# Mutating a minibinder against a ChsH2 OB-fold protein

Target, a ChsH2 C-terminal OB-fold domain-containing protein from Nevskiaceae: MSEPSAPPISKRRSGQVMGGAFVSDPRCVVKGDKVIGVRCAHCRYPTSPPAPWCPACQHREQVEAEFGPGGTVWASTLVQIPVGRWAPPYAMAYIDLDDGPRVIAHLEAPAILAVGTRVNIVGGDDGDLIVRLA

Starting minibinder, 75 residues: GYSEEVELSLSDIPKSKLLSPELLDFFLRVFREHINYFSENPDKIKVRIRKEKNGKVSIKVIDVEKGKVLFEIEN

Co-folded model of the target and the binder:
Amino acid sequence: MSEPSAPPISKRRSGQVMGGAFVSDPRCVVKGDKVIGVRCAHCRYPTSPPAPWCPACQHREQVEAEFGPGGTVWASTLVQIPVGRWAPPYAMAYIDLDDGPRVIAHLEAPAILAVGTRVNIVGGDDGDLIVRLA
Amino acid sequence: GYSEEVELSLSDIPKSKLLSPELLDFFLRVFREHINYFSENPDKIKVRIRKEKNGKVSIKVIDVEKGKVLFEIEN
């Protein structure tokens, strides 16, 4: 089975996950206040959303895992331009979840958070992870 | 101490000494949908990177015509 005829990379768009029938850019899956991902069966490396195989050791076997709810802001941003489905102003951050991994999330409030601020996962929104101040 | 500040075009951002690889990754991840538009219109924005003496880094993408901050990042 050959995969070389998959959609061209040059058609990359965020909407492939949210608006198209084909998905090449996986979105988050949230159950309650946890994000769903995997841990490598060999090295326990956490990944969310799941990669096709372990990014750290290349092993293919992975076990479903839940991560959260708590994490710490590593960096944040406030966006003032209207691209995609999120109306400005909106805020995003890299969050270091307590047990890993680092994830990208939207902040519930449209404001930059200081590095080191504690946050909790509150849910998902059409494949986007949502966090708020702890 | 002394803070440092540079203004760069979008294409020069990967060359900046002020950004760690991780912060560059965050910038590109957040800005991914905007990069194509601004790459086609490079004269419409400028990027200001500032590093404070305490190590804090901020990035601002600024509309050249209006001087308005279109988006900013803090690490």
């Amino acid at each position: 089975m050959s995969e070389p005829s998959a959609p061209p990379i040059s058609k990359r768009r965020s909407g492939q996950v949210m608006g198209g029938a084909f998905v090449s850019d996986p979105r988050c899956v949230v159950k309650g206040d946890k994000v769903i991902g995997v841990r490598c069966a060999h090295c326990r490396y956490p990944t969310s959303p799941p990669a096709p195989w372990c990014p750290a050791c290349q092993h293919r076997e992975q076990v479903e895992a839940e991560f959260g709810p708590g994490g710490t802001v590593w960096a944040s941003t406030l966006v003032q331009i209207p691209v995609g489905r999120w109306a400005p102003p909106y805020a995003m951050a890299y969050i270091d979840l307590d047990d890993g991994p680092r994830v990208i999330a939207h902040l519930e409030a449209p404001a930059i958070l200081a590095v080191g601020t504690r946050v909790n996962i509150v849910g998902g929104d059409d494949g986007d992870l949502i966090v708020r101040l702890a | 101490g002394y803070s440092e500040e540079v203004e760069l075009s979008l294409s020069d951002i990967p060359k900046s000494k002020l950004l760690s690889p991780e912060l560059l990754d965050f910038f590109l991840r957040v800005f991914r949908e905007h990069i194509n538009y601004f790459s086609e219109n490079p004269d419409k924005i400028k990027v200001r990177i500032r590093k404070e003496k305490n190590g804090k880094v901020s990035i601002k993408v600024i509309d050249v015509e209006k001087g308005k901050v279109l988006f900013e990042i803090e690490n």

The site centred on the target strand running from W74 to V79 and the loop after it, which carries I81 and V83. The binder's fourth strand paired with this stretch through backbone hydrogen bonds to target S76, L78 and Q80. Its second helix lay alongside and also reached target A93, Y94 and I104. All structures and binding changes described here were computed, and none was measured.

## The second helix and the paired strand

The first mutant, D to N at binder position 25, left predicted affinity essentially unchanged. Both side chains formed a hydrogen bond with target Y94, so the negative charge appeared dispensable there. The starting design remained the current lead.

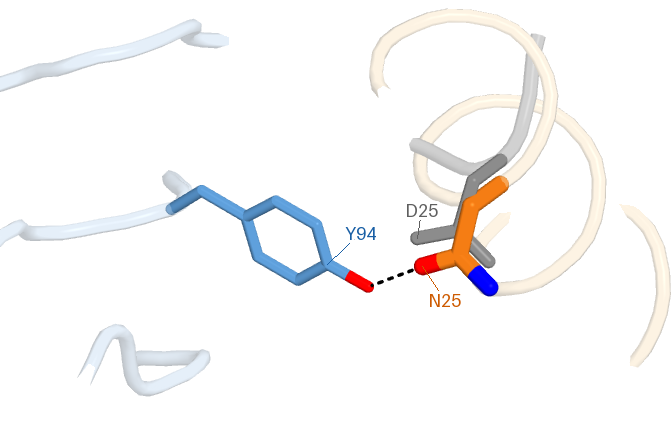
D to N at binder position 25 beside target Y94, with the old side chain gray, the new one orange and target residues blue. Throughout, dashed lines are the polar contacts of just the one model drawn; the text counts only contacts that most of the models share.

With F to N at position 26, computed binding dropped sharply. The ring had rested against target A75, S76, T77, A93 and Y94, and the mutant could not be placed reliably on the target. A small polar amide was probably a poor substitute for so broad a nonpolar surface.

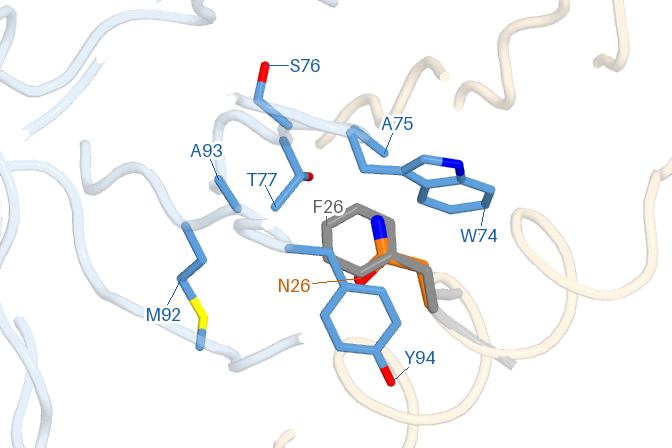
F to N at position 26, overlaid on the earlier pose, with target W74 to T77 and M92 to Y94.

Predicted affinity also fell steeply for N to E at position 75, the binder's C-terminus. The asparagine had leaned on target W74 and formed a hydrogen bond with its backbone. No dependable complex emerged with glutamate, which cannot donate such a bond and adds charge beside the terminal carboxylate.

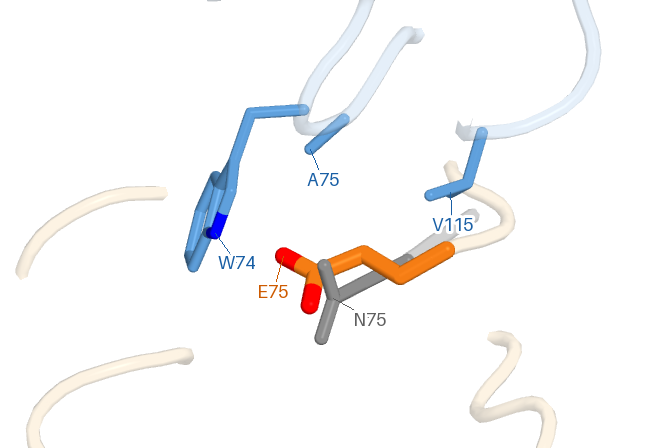
N to E at position 75, overlaid on the earlier pose, near target W74, A75 and V115.

Combining L to E at position 23, L to K at position 70 and I to F at position 73 was expected to reduce affinity greatly. The original side chains had touched target W74, I81 and T77, respectively, and the mutant's binding mode was uncertain. Charges at formerly hydrophobic contacts could have been costly, as could the bulkier ring, but the effects could not be separated.

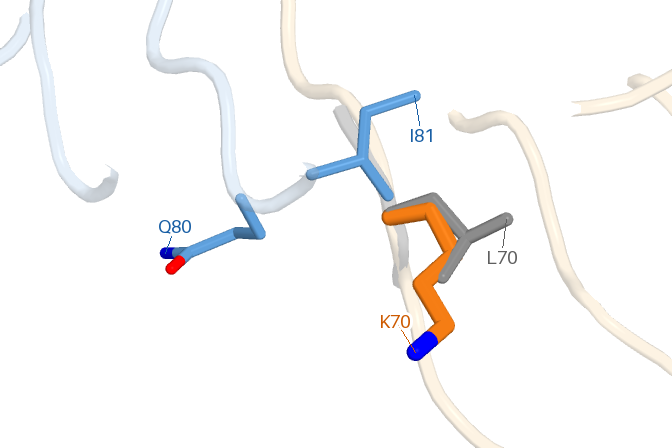
L to K at position 70, overlaid on the earlier pose, with target Q80 and I81.

## The rim of the site and the first helix

Computed binding went down for a mutant carrying E to I at position 22, H to W at position 34 and E to S at position 72. Binder I22 reached beyond target W74 to Y94 and R102. Binder W34 kept target I81 but traded V79 and V83 for P82 and the N-terminal stretch from P4 to P7, while binder S72 retained its backbone bonds and lost target I112. The binder also moved, so no single mutation could be blamed.

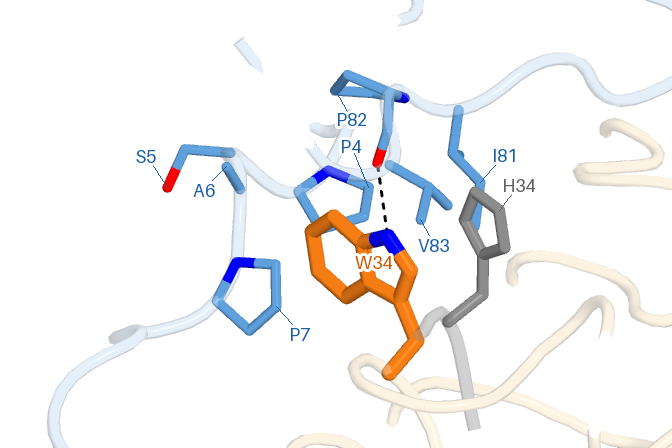
H to W at position 34, with target P4 to P7 and I81 to V83.

S to K at position 11 raised predicted affinity, and this mutant became the current lead. Neither residue, on the binder's first helix, touched the target consistently, so the contacts did not explain the gain.

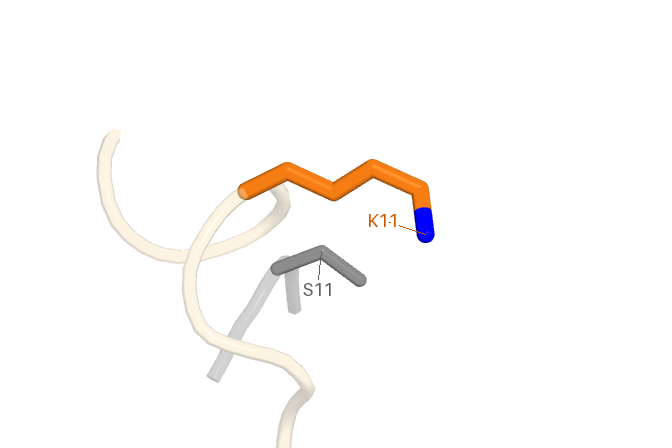
S to K at position 11, with no target residue near enough to be drawn.

## Around target W74 and T77

N to I at position 75 sent computed binding far below that of the current lead. Isoleucine lost the hydrogen bond to the backbone of target W74 and only grazed W74, A75 and V115. Binder I73 and E74 also let go of target T77 and I112, suggesting that the branched, nonpolar residue loosened the end of the strand.

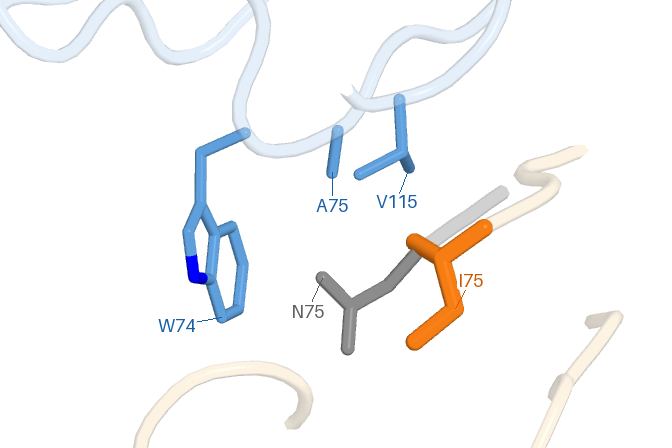
N to I at position 75, near target W74, A75 and V115.

A large fall in predicted affinity followed L to F at position 23. Both residues lay against target W74, so the contacts gave no clear cause. The rigid ring may have fitted less well than leucine between the helix and the tryptophan.

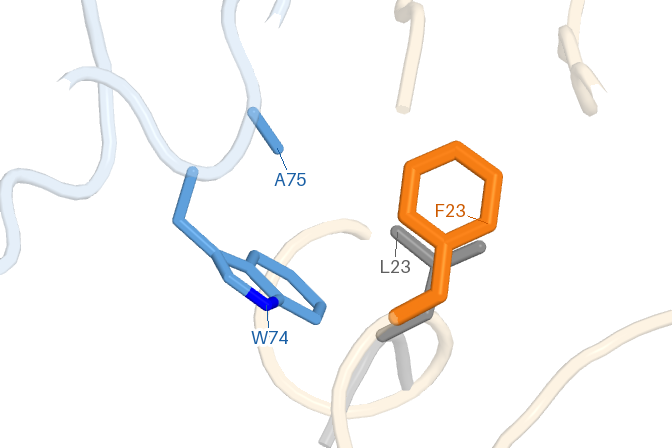
L to F at position 23, beside target W74 and A75.

E to W at position 72 made little difference to computed binding and was not kept. The backbone bonds to target T77 and L78 survived, and the indole touched target I112. Elsewhere, binder F26 gained target I104 while binder I73 lost T77. Position 72 seemed to contribute mainly through its backbone.

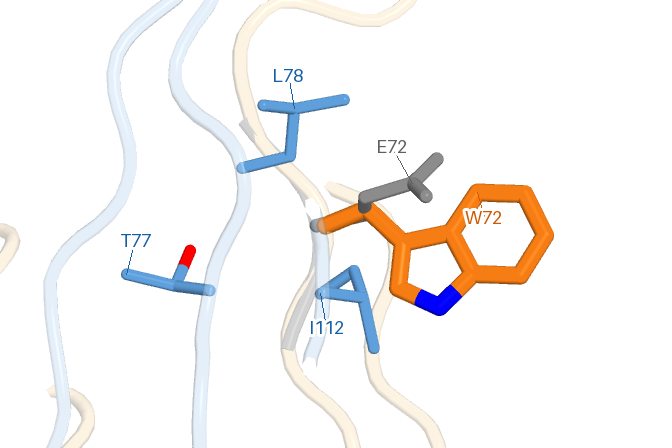
E to W at position 72, with target T77, L78 and I112.

Predicted affinity fell with V to A at position 30. Valine had sat against target T77, whereas alanine made only faint contact with T77, M92 and I104. Binder H34 and Y37 lost their contacts with target V79 and I81, respectively, and binder R32 came near the similarly charged target R27. The valine probably filled space that helped seat the helix.

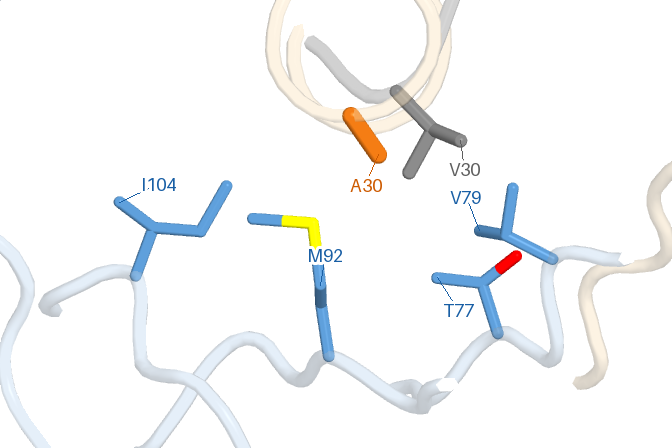
V to A at position 30, among target T77, V79, M92 and I104.

F to I at position 26 was expected to reduce affinity severely. As with asparagine, no trustworthy placement replaced the ring's fit against target A75 to T77, A93 and Y94. Hydrophobicity alone was apparently insufficient, which pointed to the size and flat shape of phenylalanine.

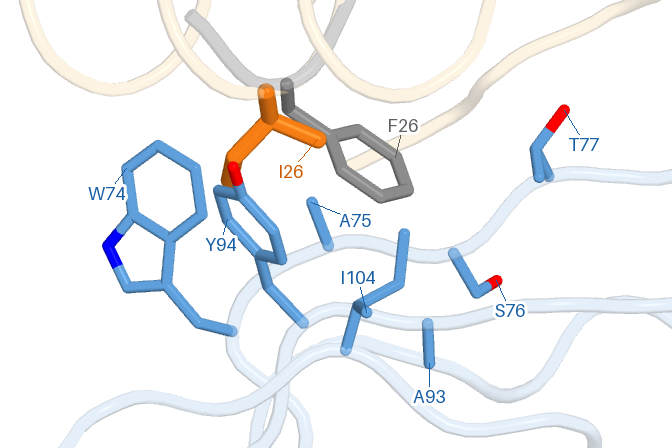
F to I at position 26, overlaid on the earlier pose, with target W74 to T77, A93, Y94 and I104.

Computed binding held roughly steady for E to K at position 72, and the current lead was retained. Lysine kept the backbone bond to target T77 but lost the one to L78, and binder E74 parted from target S76 and I112. Binder F26 gained target W74, while binder E33 reached target M92 and approached the likewise negative D128. The contacts did not show why the reduced strand pairing cost so little.

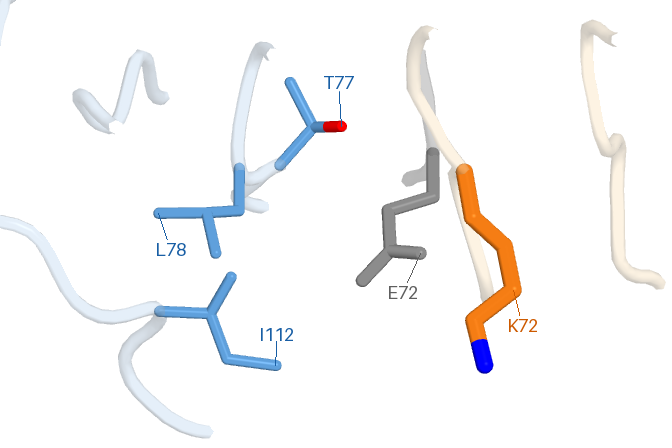
E to K at position 72, with target T77, L78 and I112.

## Target I81 and the W74 edge

H to V at position 34 lowered predicted affinity. In the current lead, histidine touched target V79 and I81 and formed a hydrogen bond with target Y90. Valine contacted I81 and V83, but lost both V79 and the hydrogen bond. Histidine's compact ring, able to make polar and nonpolar contacts, seemed better suited to this spot.

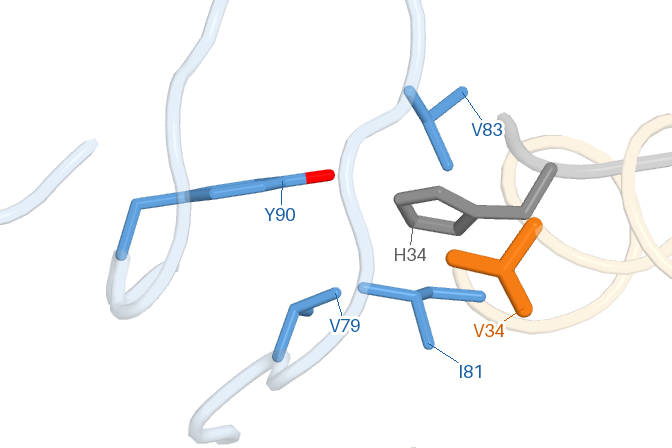
H to V at position 34, with the old binder overlaid on the new pose, near target V79, I81, V83 and Y90.

For N to Q at position 75, computed binding stayed about level, and the current lead kept its asparagine. Glutamine preserved both the hydrogen bond and the contact with target W74, and also touched A75. Set beside glutamate and isoleucine, this suggested a preference for a neutral amide, with some freedom in length.

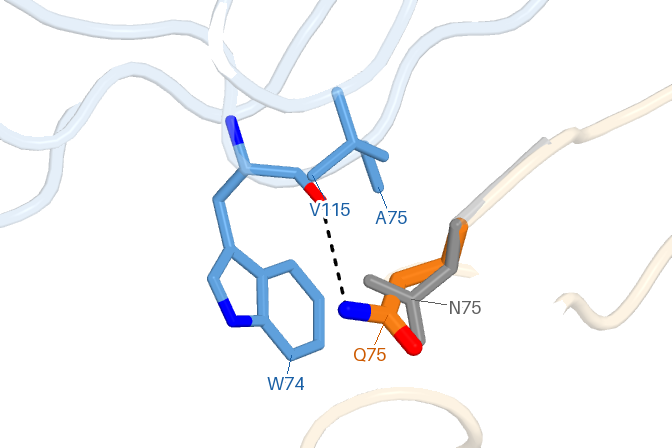
N to Q at position 75, near target W74, A75 and V115.

F to M at position 71 had no appreciable effect on predicted affinity and was not carried forward. Methionine lay against target V79 as phenylalanine had, so a flexible nonpolar chain apparently served as well as a ring.

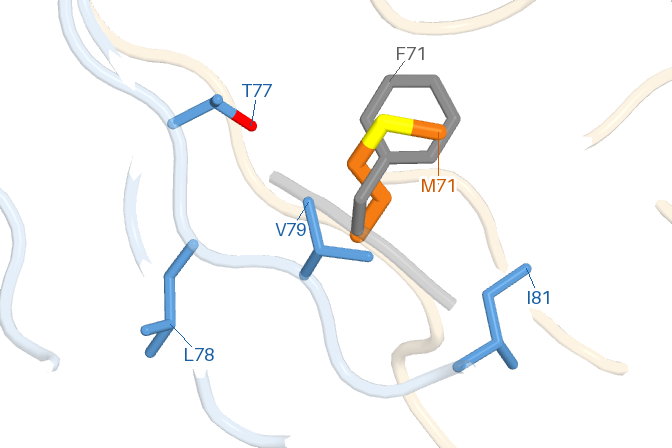
F to M at position 71, with target T77, L78, V79 and I81.

Computed binding went down markedly with E to Y at position 22. Tyrosine touched target W74 just as glutamate had, leaving the loss unexplained by the contacts. Possibly an acid suited the neighbourhood of target R102 better than a bulky neutral ring.

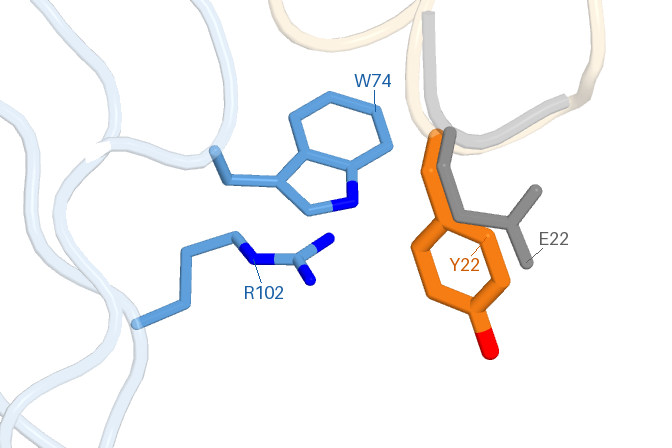
E to Y at position 22, with target W74 and R102.

## The helix flank near target R102 and I104

Predicted affinity rose with R to Y at position 29, and this mutant, which also carried K11, became the current lead. Arginine had touched target I104 and formed a salt bridge with the target's D25. Tyrosine gave up that bridge but lay against both M92 and I104 of the target, and binder F26 reached I104 too. Better coverage of this hydrophobic patch plausibly outweighed the lost ion pair.

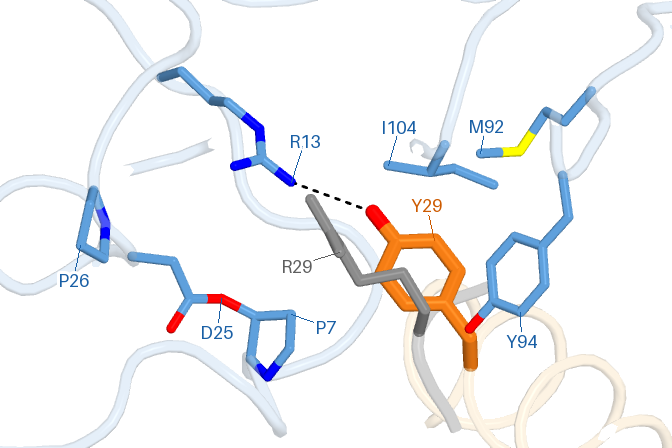
R to Y at position 29, with nearby target residues including D25, M92, Y94 and I104.

E to D at position 22 left computed binding much where it was, so glutamate stayed. Aspartate kept the contact with target W74 and formed a salt bridge with target R102 as the binder repositioned. The result was consistent with either acid suiting this position, though the new bridge brought no net gain.

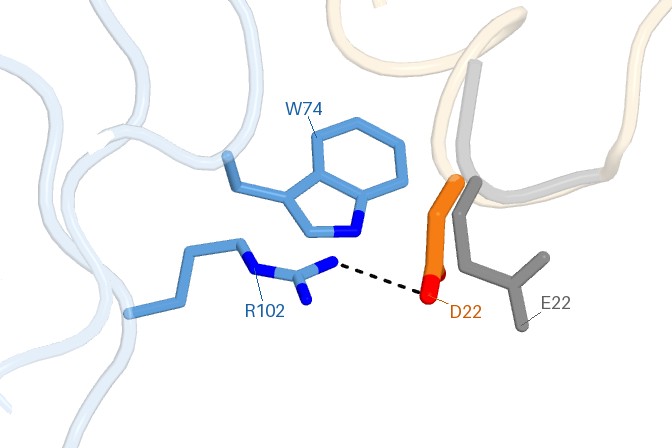
E to D at position 22, with target W74 and R102.

Together, R to E at position 32, E to R at position 33 and N to Q at position 75 were expected to enhance affinity, and the mutant became the current lead. Binder E33 had only brushed target I9, R13 and V83. Arginine there lay along target V83, M92 and H106, with a hydrogen bond to H106 and a salt bridge to D128, although it also neared the positive target R27. Binder position 32 made no lasting target contact before or after, and binder Q75 touched target W74 and A75 without the earlier hydrogen bond. The binder settled differently, bringing its Y29 into a hydrogen bond with the target's D25. Binder R33 offered the likeliest explanation, but it was never tested alone.

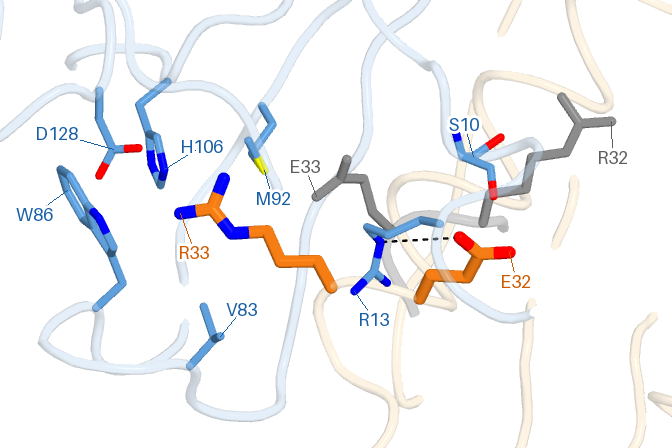
E to R at position 33 and R to E at position 32, with target residues including V83, M92, H106 and D128.

## The complete interface

That mutant was the best design overall, with predicted affinity far above the starting design's and a confidently modelled interface. It carried S to K at position 11, R to Y at position 29, R to E at position 32, E to R at position 33 and N to Q at position 75.

Final sequence: GYSEEVELSLKDIPKSKLLSPELLDFFLYVFERHINYFSENPDKIKVRIRKEKNGKVSIKVIDVEKGKVLFEIEQ

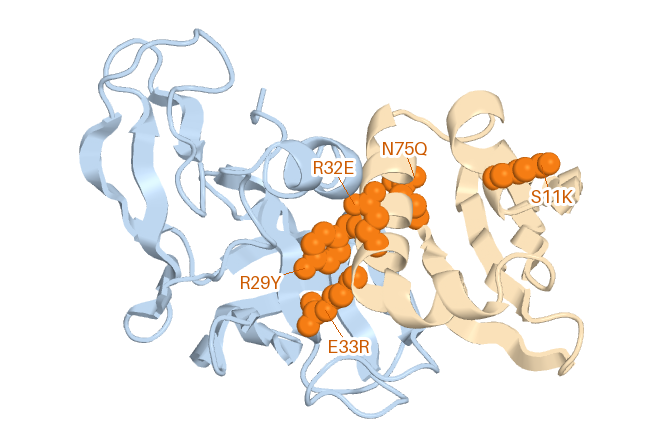
The whole final complex, with the target pale blue, the binder pale orange and side chains that differ from the start as orange spheres.

The predictions favored a binder strand paired with target S76, L78 and Q80, next to a helix with closely fitting side chains. On that helix they favored phenylalanine at position 26 over target A75 to T77, A93 and Y94, leucine at 23 against W74, valine at 30 against T77, and histidine at 34 near V79, I81 and Y90. Tyrosine at 29 suited the target's M92 and I104, and either acid suited position 22. Arginine at 33, reaching target H106 and D128, was supported only in combination, while lysine at 11 helped for no visible reason.

On the strand, the predictions favored a neutral amide at position 75 and accepted either nonpolar residue tried at 71. Position 72 tolerated very different side chains, and position 25 on the helix did not need its charge. The changes to avoid were smaller residues at 26, 30 or 34, aromatic rings at 22 or 23, and glutamate or isoleucine at 75.